His27, a ring-shaped side chain that can both pack against a partner and form hydrogen bonds, stands on a helix in the binding site of the target, a core-binding (CB) domain-containing protein from Xenorhabdus cabanillasii.

The target sequence is: MRAAELERNGVSTQNDTEDLTVGDLLHKYLNDPDLGGKAGKTKKYVLNMLLDSDLSKLTLSELSVSHIIEYCKQRRSTGITPSTINHDVSYLTSVLKSAKPIYNIDYVSNPAYEARPLLIQMG

The binder is a nanobody, which starts as: QVQLVESGGGLVQAGGSLRLACIASGRTSSIEAMAWFRQAPGKEREFVAAIYDGSRLNYYGESVKGRFTISRDNAKNTVYLQMNRLKPEDTAVYFCAASPSRRSTEQLGESADFWGQGTQVTVSS

A model of the two together, with the target as the first chain:
């Protein structure tokens, strides 16, 4: 049985007892030839920017709606439009959705998705 | 400024093992990613393995998965590449790279900030 198949099926010698980081999931996604590897230029740019952010060092269990809101506030303070920030958050939403069904990571929360109503309300 | 010095290369028979080391010095607290790349004569530089500060996983090129292991010292100034079940195709100059940015493995090879001079690994058949 190949190591990649074991990880996709939830059998992993490295990951059974540890909470993966947002960065780990982003790297898995970007290295996947069927998902992140096929992503367009804009999506890849955004996901690499997220890798370079403080969000990437959080574990998946630590990641919260408030972390997403704080990231968005920081981005907005640099002059980025709310529309652009919404698109960035939607790319993260799609990556978080892939955790369980694609990579068999025991994670079903989606703080990026949950943050969207609040981001719209804030402007 | 960061300086990287590789060591541990040499000649080994197919099926054998080698352990490479990359010692970082200078402003090492800024390093977020360290990686190994390799280049055989007449070929493009190839990603081998990467380790990111704070990550729970390490990352490997397809041709070395299951045979090579990247690791680091607790002090985070030295990164190792354990190479097992070596093949003649693994013959190359191995380069250590470092970056203050967390980047995908693809981008790390394109724009890493600091590079060592390389160490030769030769695998005889």
């Amino acid at each position: 049985m190949r190591a990649a198949e074991l990880e996709r099926n939830g059998v992993s010698t490295q990951n059974d007892t540890e909470d993966l980081t947002v960065g780990d999931l982003l790297h898995k996604y970007l290295n996947d030839p069927d998902l992140g590897g096929k992503a367009g230029k804009t999506k890849k740019y955004v996901l690499n920017m997220l890798l370079d952010s403080d969000l990437s060092k959080l574990t998946l269990s630590e990641l919260s709606v408030s972390h997403i809101i704080e990231y968005c506030k920081q981005r907005r303070s640099t002059g980025i439009t709310p529309s652009t920030i919404n698109h960035d958050v939607s790319y993260l939403t799609s990556v978080l959705k892939s955790a369980k069904p694609i990579y068999n990571i025991d994670y079903v929360s989606n703080p990026a998705y949950e943050a969207r109503p609040l981001l719209i309300q804030m402007g | 400024q960061v300086q990287l010095v590789e060591s541990g290369g040499g000649l080994v028979q197919a099926g054998g093992s080698l352990r490479l080391a990359c010692i970082a010095s200078g402003r090492t607290s800024s390093i977020e990613a360290m990686a190994w790349f390799r280049q055989a004569p007449g070929k493009e530089r190839e990603f081998v393995a990467a380790i990111y500060d704070g990550s729970r996983l390490n990352y490997y090129g397809e041709s070395v998965k299951g045979r090579f292991t990247i690791s680091r010292d607790n002090a985070k100034n030295t990164v190792y590449l354990q190479m097992n079940r070596l093949k003649p195709e693994d013959t190359a100059v191995y380069f250590c790279a470092a970056s203050p940015s967390r980047r995908s493995t693809e981008q790390l090879g394109e724009s890493a900030d600091f590079w060592g001079q390389g160490t030769q690994v030769t695998v005889s058949s």

Residues are numbered sequentially along each chain, with no antibody numbering scheme. All structures and binding outcomes here are predictions from a modelled interface, not measurements. Each variant is made from the current lead and compared with it, beginning with the starting nanobody.

## Variant 1

Q: What happens with Tyr52Gln, in the binder's CDR2 loop?

A: The variant is predicted to bind more weakly. Tyr52 rests against the target's His27, and losing that ring contact is a plausible cost. The glutamine cannot be placed reliably, so its own contacts are unknown.

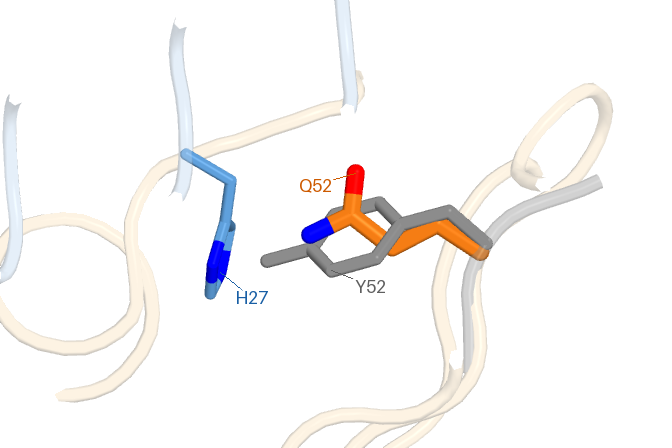
Tyr52Gln beside target His27, with the old side chain in gray, the new one in orange and target residues in blue. The close-ups each come from a single predicted structure, whose polar contacts are dashed; the description keeps to bonds found in a majority of the models.

## Variant 2

Q: How does Asp53Phe, at the next CDR2 position, fare?

A: Predicted binding stays about the same. Asp53 loses its salt bridge to target Lys57, and phenylalanine finds no lasting contact. The binder shifts, giving up hydrogen bonds to target Asp19 and Asp24 while its Arg56 gains salt bridges to target Asp16 and Asp19. These effects may cancel, and the change is not kept.

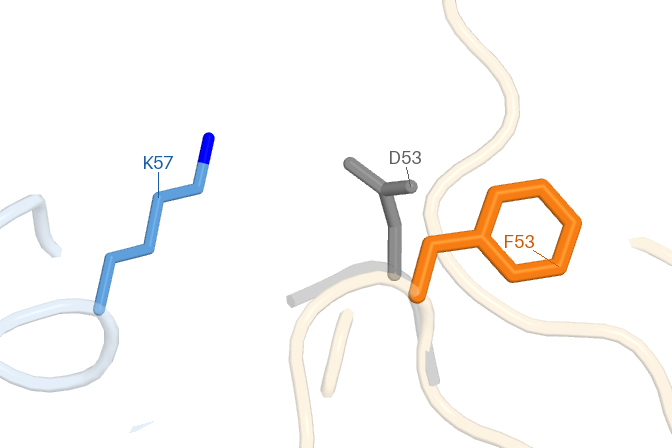
Asp53Phe with target Lys57.

## Variant 3

Q: What about proline there, Asp53Pro?

A: This change is predicted to weaken binding. The bridge to target Lys57 again disappears, as do hydrogen bonds from binder Leu57 and Tyr59 to target Asp24 and from binder Arg102 to target Ser56. Unlike phenylalanine, proline brings no new salt bridges elsewhere, which may explain the difference.

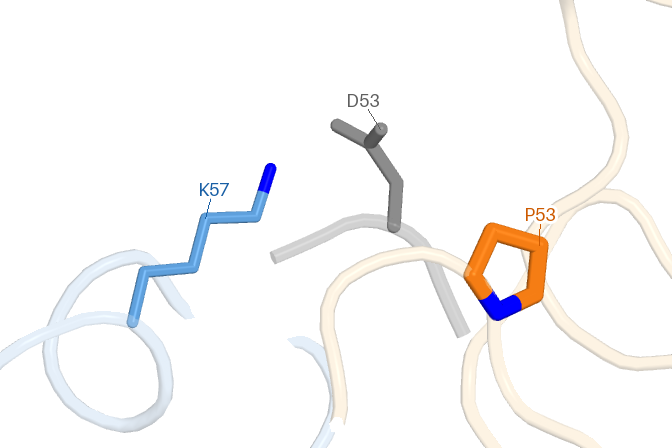
Asp53Pro with target Lys57.

## Variant 4

Q: What does Gln107Tyr do in CDR3?

A: It is predicted to strengthen binding, and it enters the current lead. Both side chains lie against target Asn48, but the broad, rigid tyrosine ring probably offers a better packing surface. The gain comes even though binder Tyr59 loses its hydrogen bond to target Asp24.

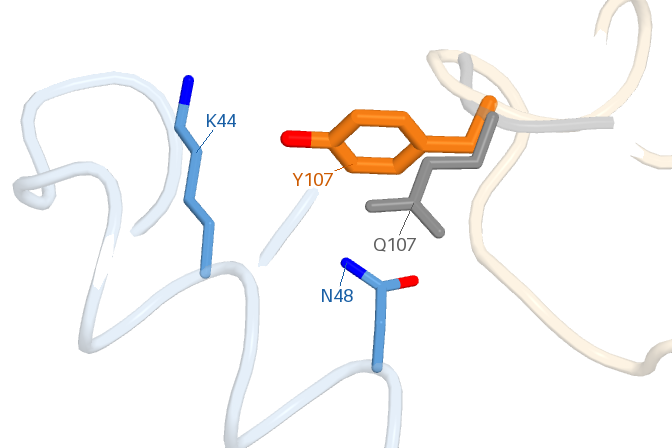
Gln107Tyr with target Lys44 and Asn48.

## Variant 5

Q: What follows from Ser104Asn, also in CDR3?

A: The nanobody is predicted to bind more tightly, and Asn104 is carried forward. Serine touches target Leu30 and hydrogen-bonds to target Asn48 through both backbone and side chain. Asparagine keeps the Leu30 contact and the backbone bond, and trades the side-chain bond for bonds to target His27 and Asn31. Its longer amide, both donor and acceptor, seems suited to linking these polar residues. Binder Tyr59 also regains its bond to target Asp24.

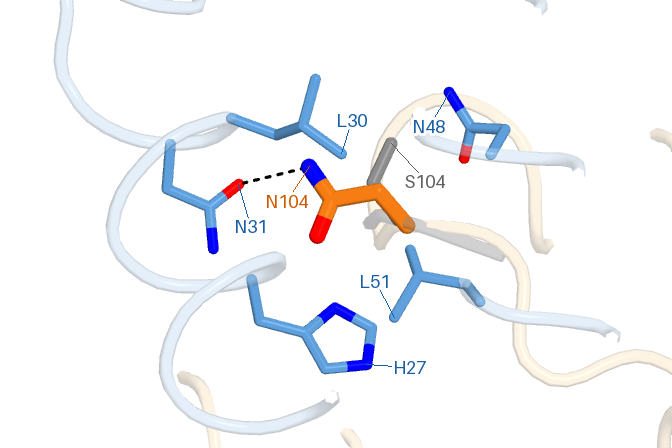
Ser104Asn among target His27, Leu30, Asn31, Asn48 and Leu51.

## Variant 6

Q: How does an asparagine fare in CDR2, as Tyr52Asn?

A: The variant is predicted to bind far more weakly. A hydrogen bond to target His27 replaces the tyrosine's packing, while binder Arg102 exchanges its contact with target Leu51 for bonds to the backbone of target Asp52 and Ser53. Both amides tried at position 52 do worse than tyrosine, suggesting that covering His27 with a ring matters more here than bonding to it.

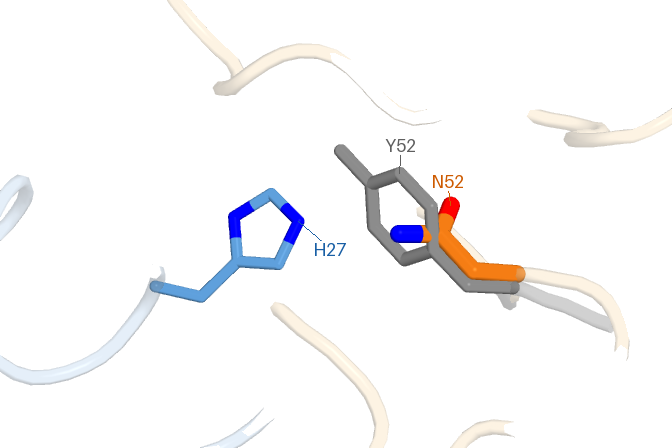
Tyr52Asn beside target His27.

## Variant 7

Q: What happens when Tyr59Asn in CDR2 is paired with Thr105Phe in CDR3?

A: Together they are predicted to strengthen binding, and both join the current lead. Asn59 still lies against target His27 but lacks tyrosine's bond to target Asp24. Phe105 loses threonine's bond to target Asn31 and has no stable partner.

Elsewhere, binder Tyr107 gains contact with target Lys44, while binder Glu32, Ser101 and Arg102 lose contacts with target Lys57, Asp52 and Leu51, respectively. These mostly lost contacts do not explain the gain, and neither change can be credited alone.

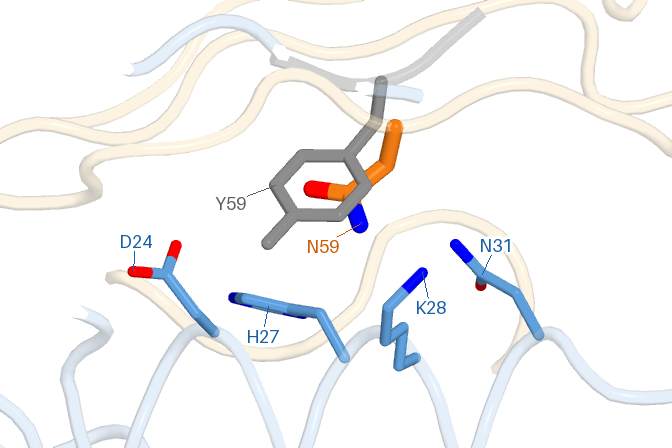
Tyr59Asn with target Asp24, His27, Lys28 and Asn31.

## Variant 8

Q: What is the effect of Asp113Ala, which removes a charge from CDR3?

A: Predicted binding is essentially unchanged, so Asp113 stays. Neither residue holds a contact with the target. Binder Arg56 gains packing against target Asp19 and binder Arg102 bonds to target Ser56, without evident benefit.

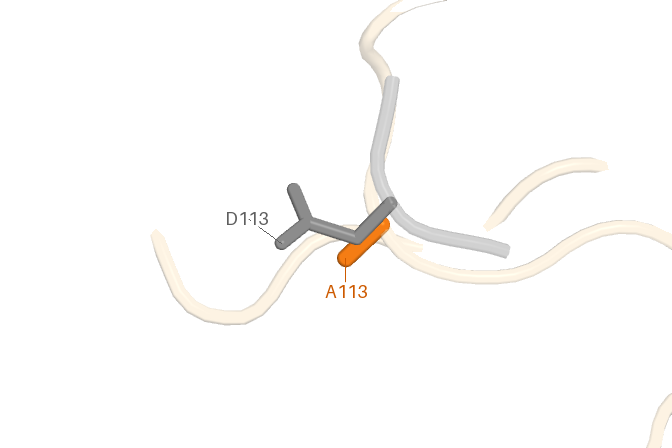
Asp113Ala, with no target residue near enough to draw.

## Variant 9

Q: And what of adding a charge to CDR3 with Ser99Asp?

A: The variant is predicted to bind about as well as the current lead and is set aside. Neither serine nor aspartate engages the target steadily, so the new charge has no partner there.

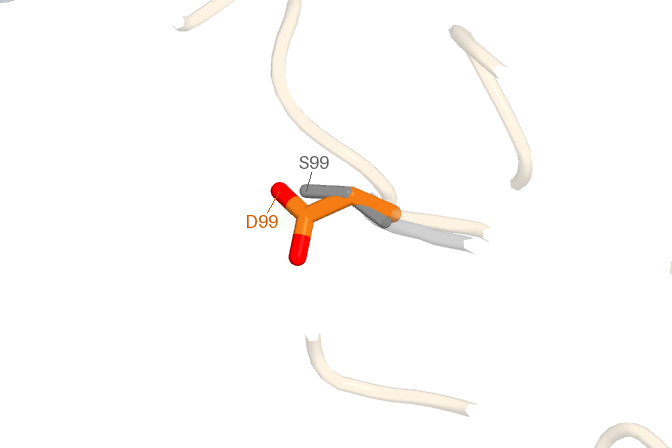
Ser99Asp, with no target residue in drawing range.

## Variant 10

Q: How does Ser99Asp fare alongside Glu110Lys, also in CDR3?

A: The pair leaves predicted binding much as it is and is not kept. Both positions lack stable target contacts before and after, although binder Arg102 picks up a hydrogen bond to target Ser56.

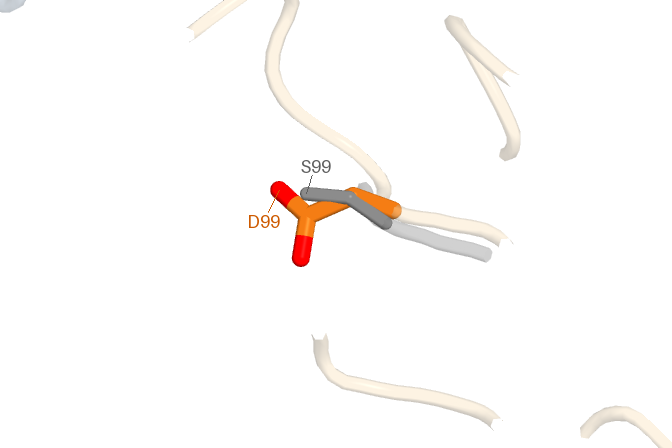
Ser99Asp in the paired variant, with no target residue near enough to show.

## Variant 11

Q: What does Glu110Lys do alone?

A: Again, predicted binding holds level, and the current lead stands. The bond from binder Arg102 to target Ser56 appears here too, but position 110 has no steady partner, probably why it tolerates either charge.

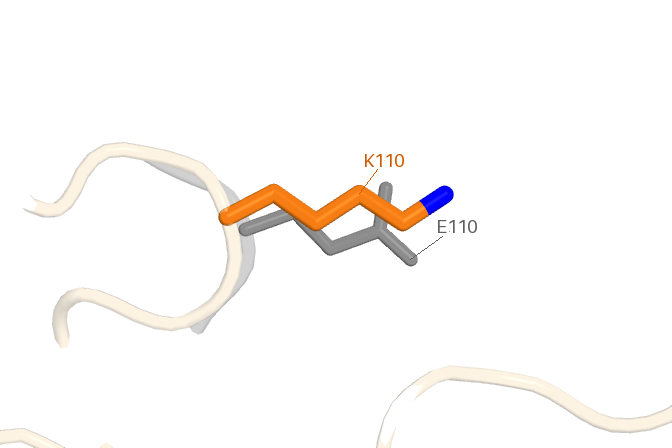
Glu110Lys, with no target residue in drawing range.

## Variant 12

Q: What comes of Pro100Arg in CDR3?

A: No clear difference in binding is predicted, and Pro100 remains. Replacing a rigid proline with a long, positive side chain is a big chemical step, yet neither settles against the target.

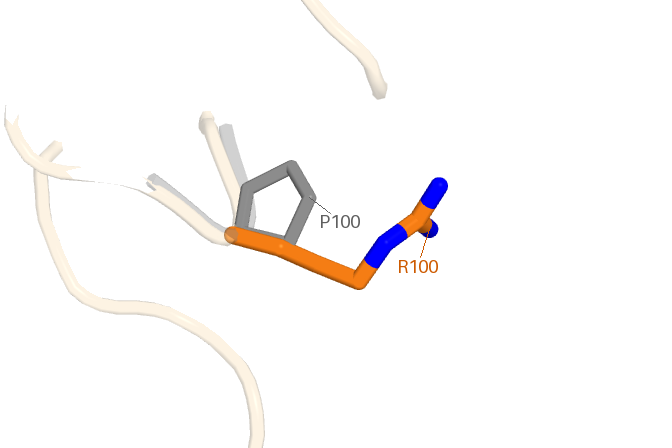
Pro100Arg, with no target residue near enough to draw.

## Variant 13

Q: How does the CDR3 charge reversal Glu106Lys turn out?

A: Binding is predicted to be about equal, and the change is not adopted. Glutamate only grazes target Leu30 and Asn31, whereas lysine lies against Asn31 and bonds to its backbone. The binder shifts, and its Asn59 and Arg102 gain bonds to target Asn31 and Asp52, respectively. Extra contacts need not mean tighter predicted binding.

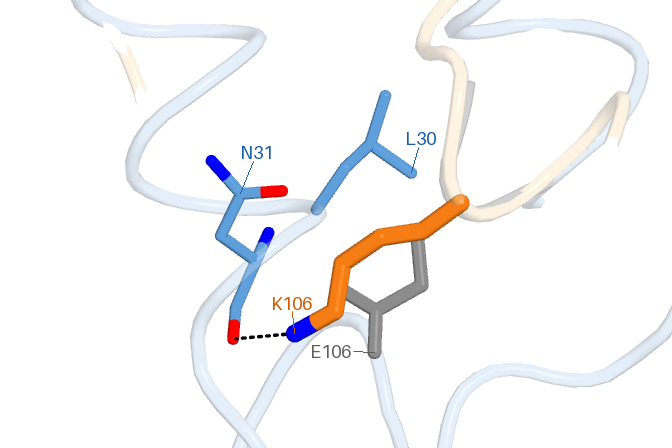
Glu106Lys with target Leu30 and Asn31.

## Variant 14

Q: What about lysine one position along, Tyr107Lys?

A: This variant is predicted to bind more weakly. Tyrosine spreads across target Lys44, Tyr45 and Asn48, whereas lysine meets target Leu30 and Asn31 in a shifted pose. Binder Glu32 and Asp53 gain salt bridges to target Lys57, but binder Arg102 loses its backbone bond to target His27. Together with the earlier glutamine comparison, this suggests that the patch favors an aromatic ring.

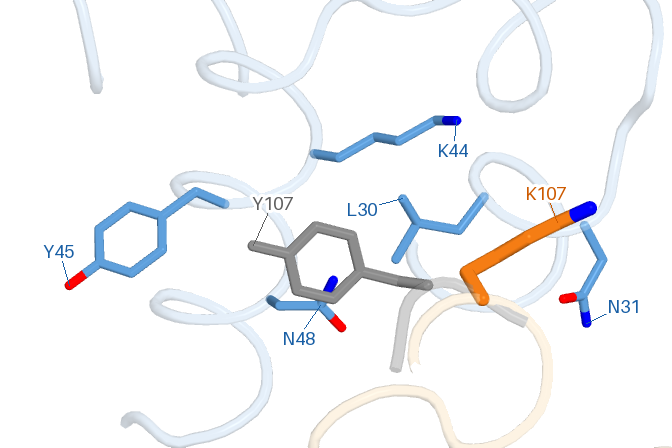
Tyr107Lys with target Leu30, Asn31, Lys44, Tyr45 and Asn48.

## Variant 15

Q: What does an aromatic ring do in CDR2, as Leu57Phe?

A: It is predicted to weaken binding. Leucine nestles against target Leu20 and Asp24, with its backbone bonded to Asp24. Phenylalanine touches both and reaches target Lys28, but the backbone bond is lost. The bulkier ring may keep the loop from seating closely.

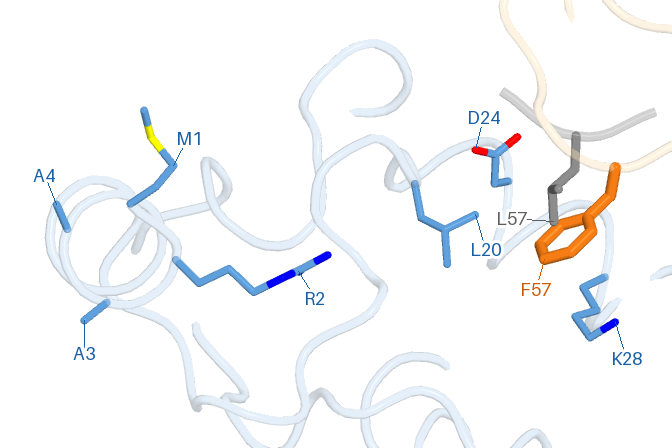
Leu57Phe with target residues including Leu20, Asp24 and Lys28.

## Variant 16

Q: What happens when Pro100Arg and Asp113Ala are combined?

A: As with each alone, predicted binding barely moves, and the current lead is retained. Neither position gains a target partner. Binder Asn59 and Arg102 add hydrogen bonds, while binder Tyr107 loses its contact with target Asn48.

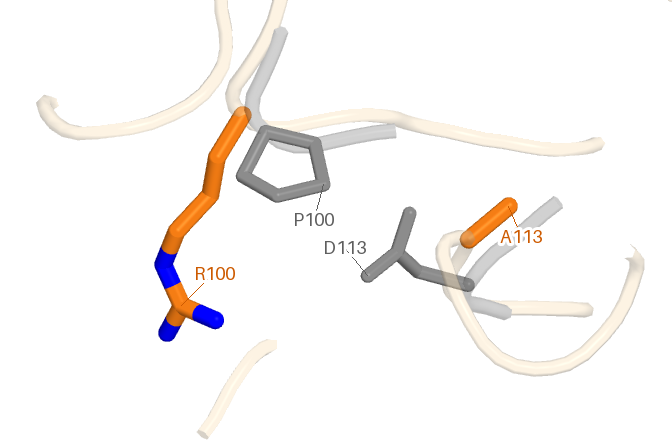
Pro100Arg and Asp113Ala, with no target residue near enough to show.

## Variant 17

Q: How do Arg56Pro in CDR2 and Asn104Ser in CDR3 fare together?

A: The pair is predicted to weaken binding. Arg56 bonds to the backbone of target Asp19, leans on target Leu20 and uses its own backbone to bond to target Asp24. Proline, which has no backbone NH, only brushes Leu20 and Asp24, and neighboring binder Leu57 loses its Asp24 bond too. Ser104 gives up the bonds to target His27 and Asn31 for one to target Asn48. Both changes may contribute, but proline's share is not isolated.

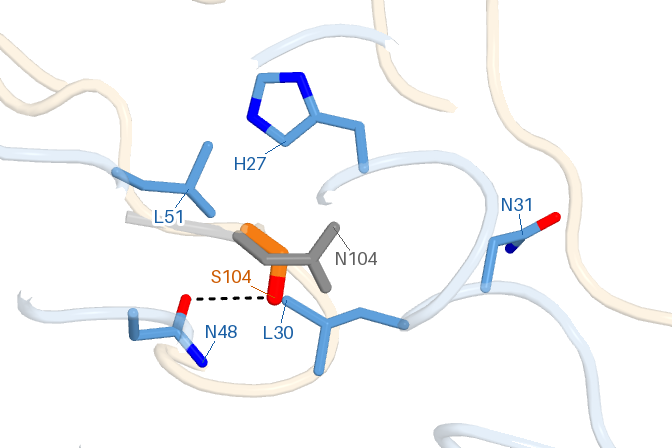
Asn104Ser among target His27, Leu30, Asn31, Asn48 and Leu51.

## Variant 18

Q: What does a larger residue do at that CDR3 position, with Asn104Tyr?

A: The nanobody is predicted to bind far more weakly. Tyrosine presses against target His27, Leu30 and Asn31 and keeps the bonds to target Asn31 and Asn48, but loses the one to His27. Binder Arg102 also loses its bond to the backbone of target Leu51, despite contacts gained elsewhere. Serine may be too short for this spot and tyrosine too bulky, though contacts alone do not explain the size of the drop.

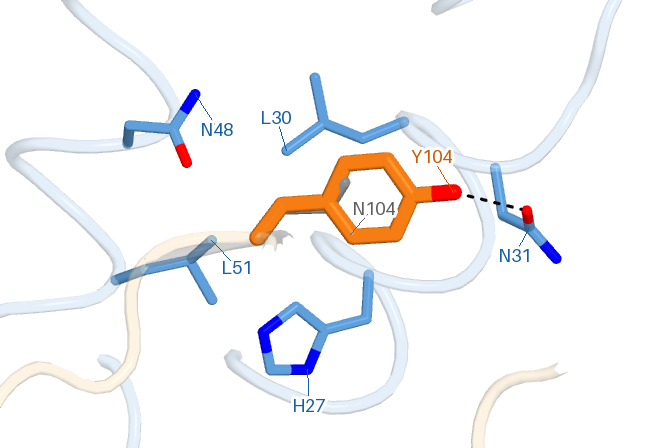
Asn104Tyr among target His27, Leu30, Asn31, Asn48 and Leu51.

## The final design

The best design overall is variant 7, carrying Tyr59Asn, Ser104Asn, Thr105Phe and Gln107Tyr. It is predicted to bind far more tightly than the starting nanobody, and its interface is modelled with confidence.

Its sequence is: QVQLVESGGGLVQAGGSLRLACIASGRTSSIEAMAWFRQAPGKEREFVAAIYDGSRLNNYGESVKGRFTISRDNAKNTVYLQMNRLKPEDTAVYFCAASPSRRNFEYLGESADFWGQGTQVTVSS

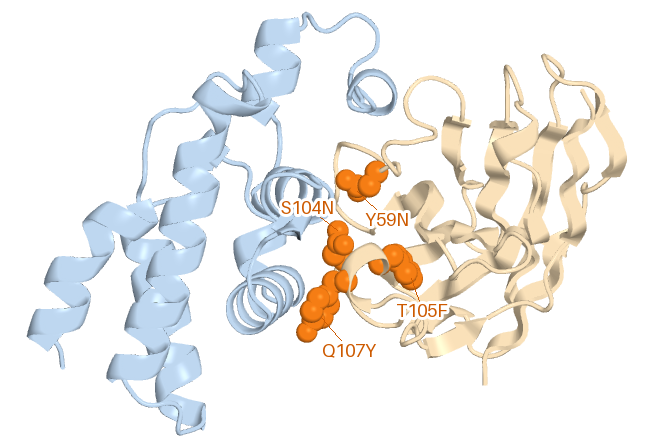
The whole final complex, with the target in pale blue, the binder in pale orange and side chains that differ from the start as orange spheres.

## What this target wants

The predictions favor a binder that surrounds target His27, with an aromatic ring at binder position 52 and an asparagine at 104 that bonds to both His27 and target Asn31. They also favor tyrosine at binder 107, lying across target Lys44, Tyr45 and Asn48.

In CDR2, Arg56 and Leu57 cover target Leu20 and offer their backbones to target Asp24. In CDR3, Arg102 bonds to target His27, Leu51 and Ser53, and Arg103 forms a salt bridge with target Asp52, though neither of these arginines is varied. Binder Asn59 and Phe105 are supported only as a pair.

The predictions argue against amides at binder position 52, proline at 53, phenylalanine at 57, serine or tyrosine at 104, lysine at 107 and possibly proline at 56. The charge changes tried at 99, 100, 106, 110 and 113 bring no predicted gain.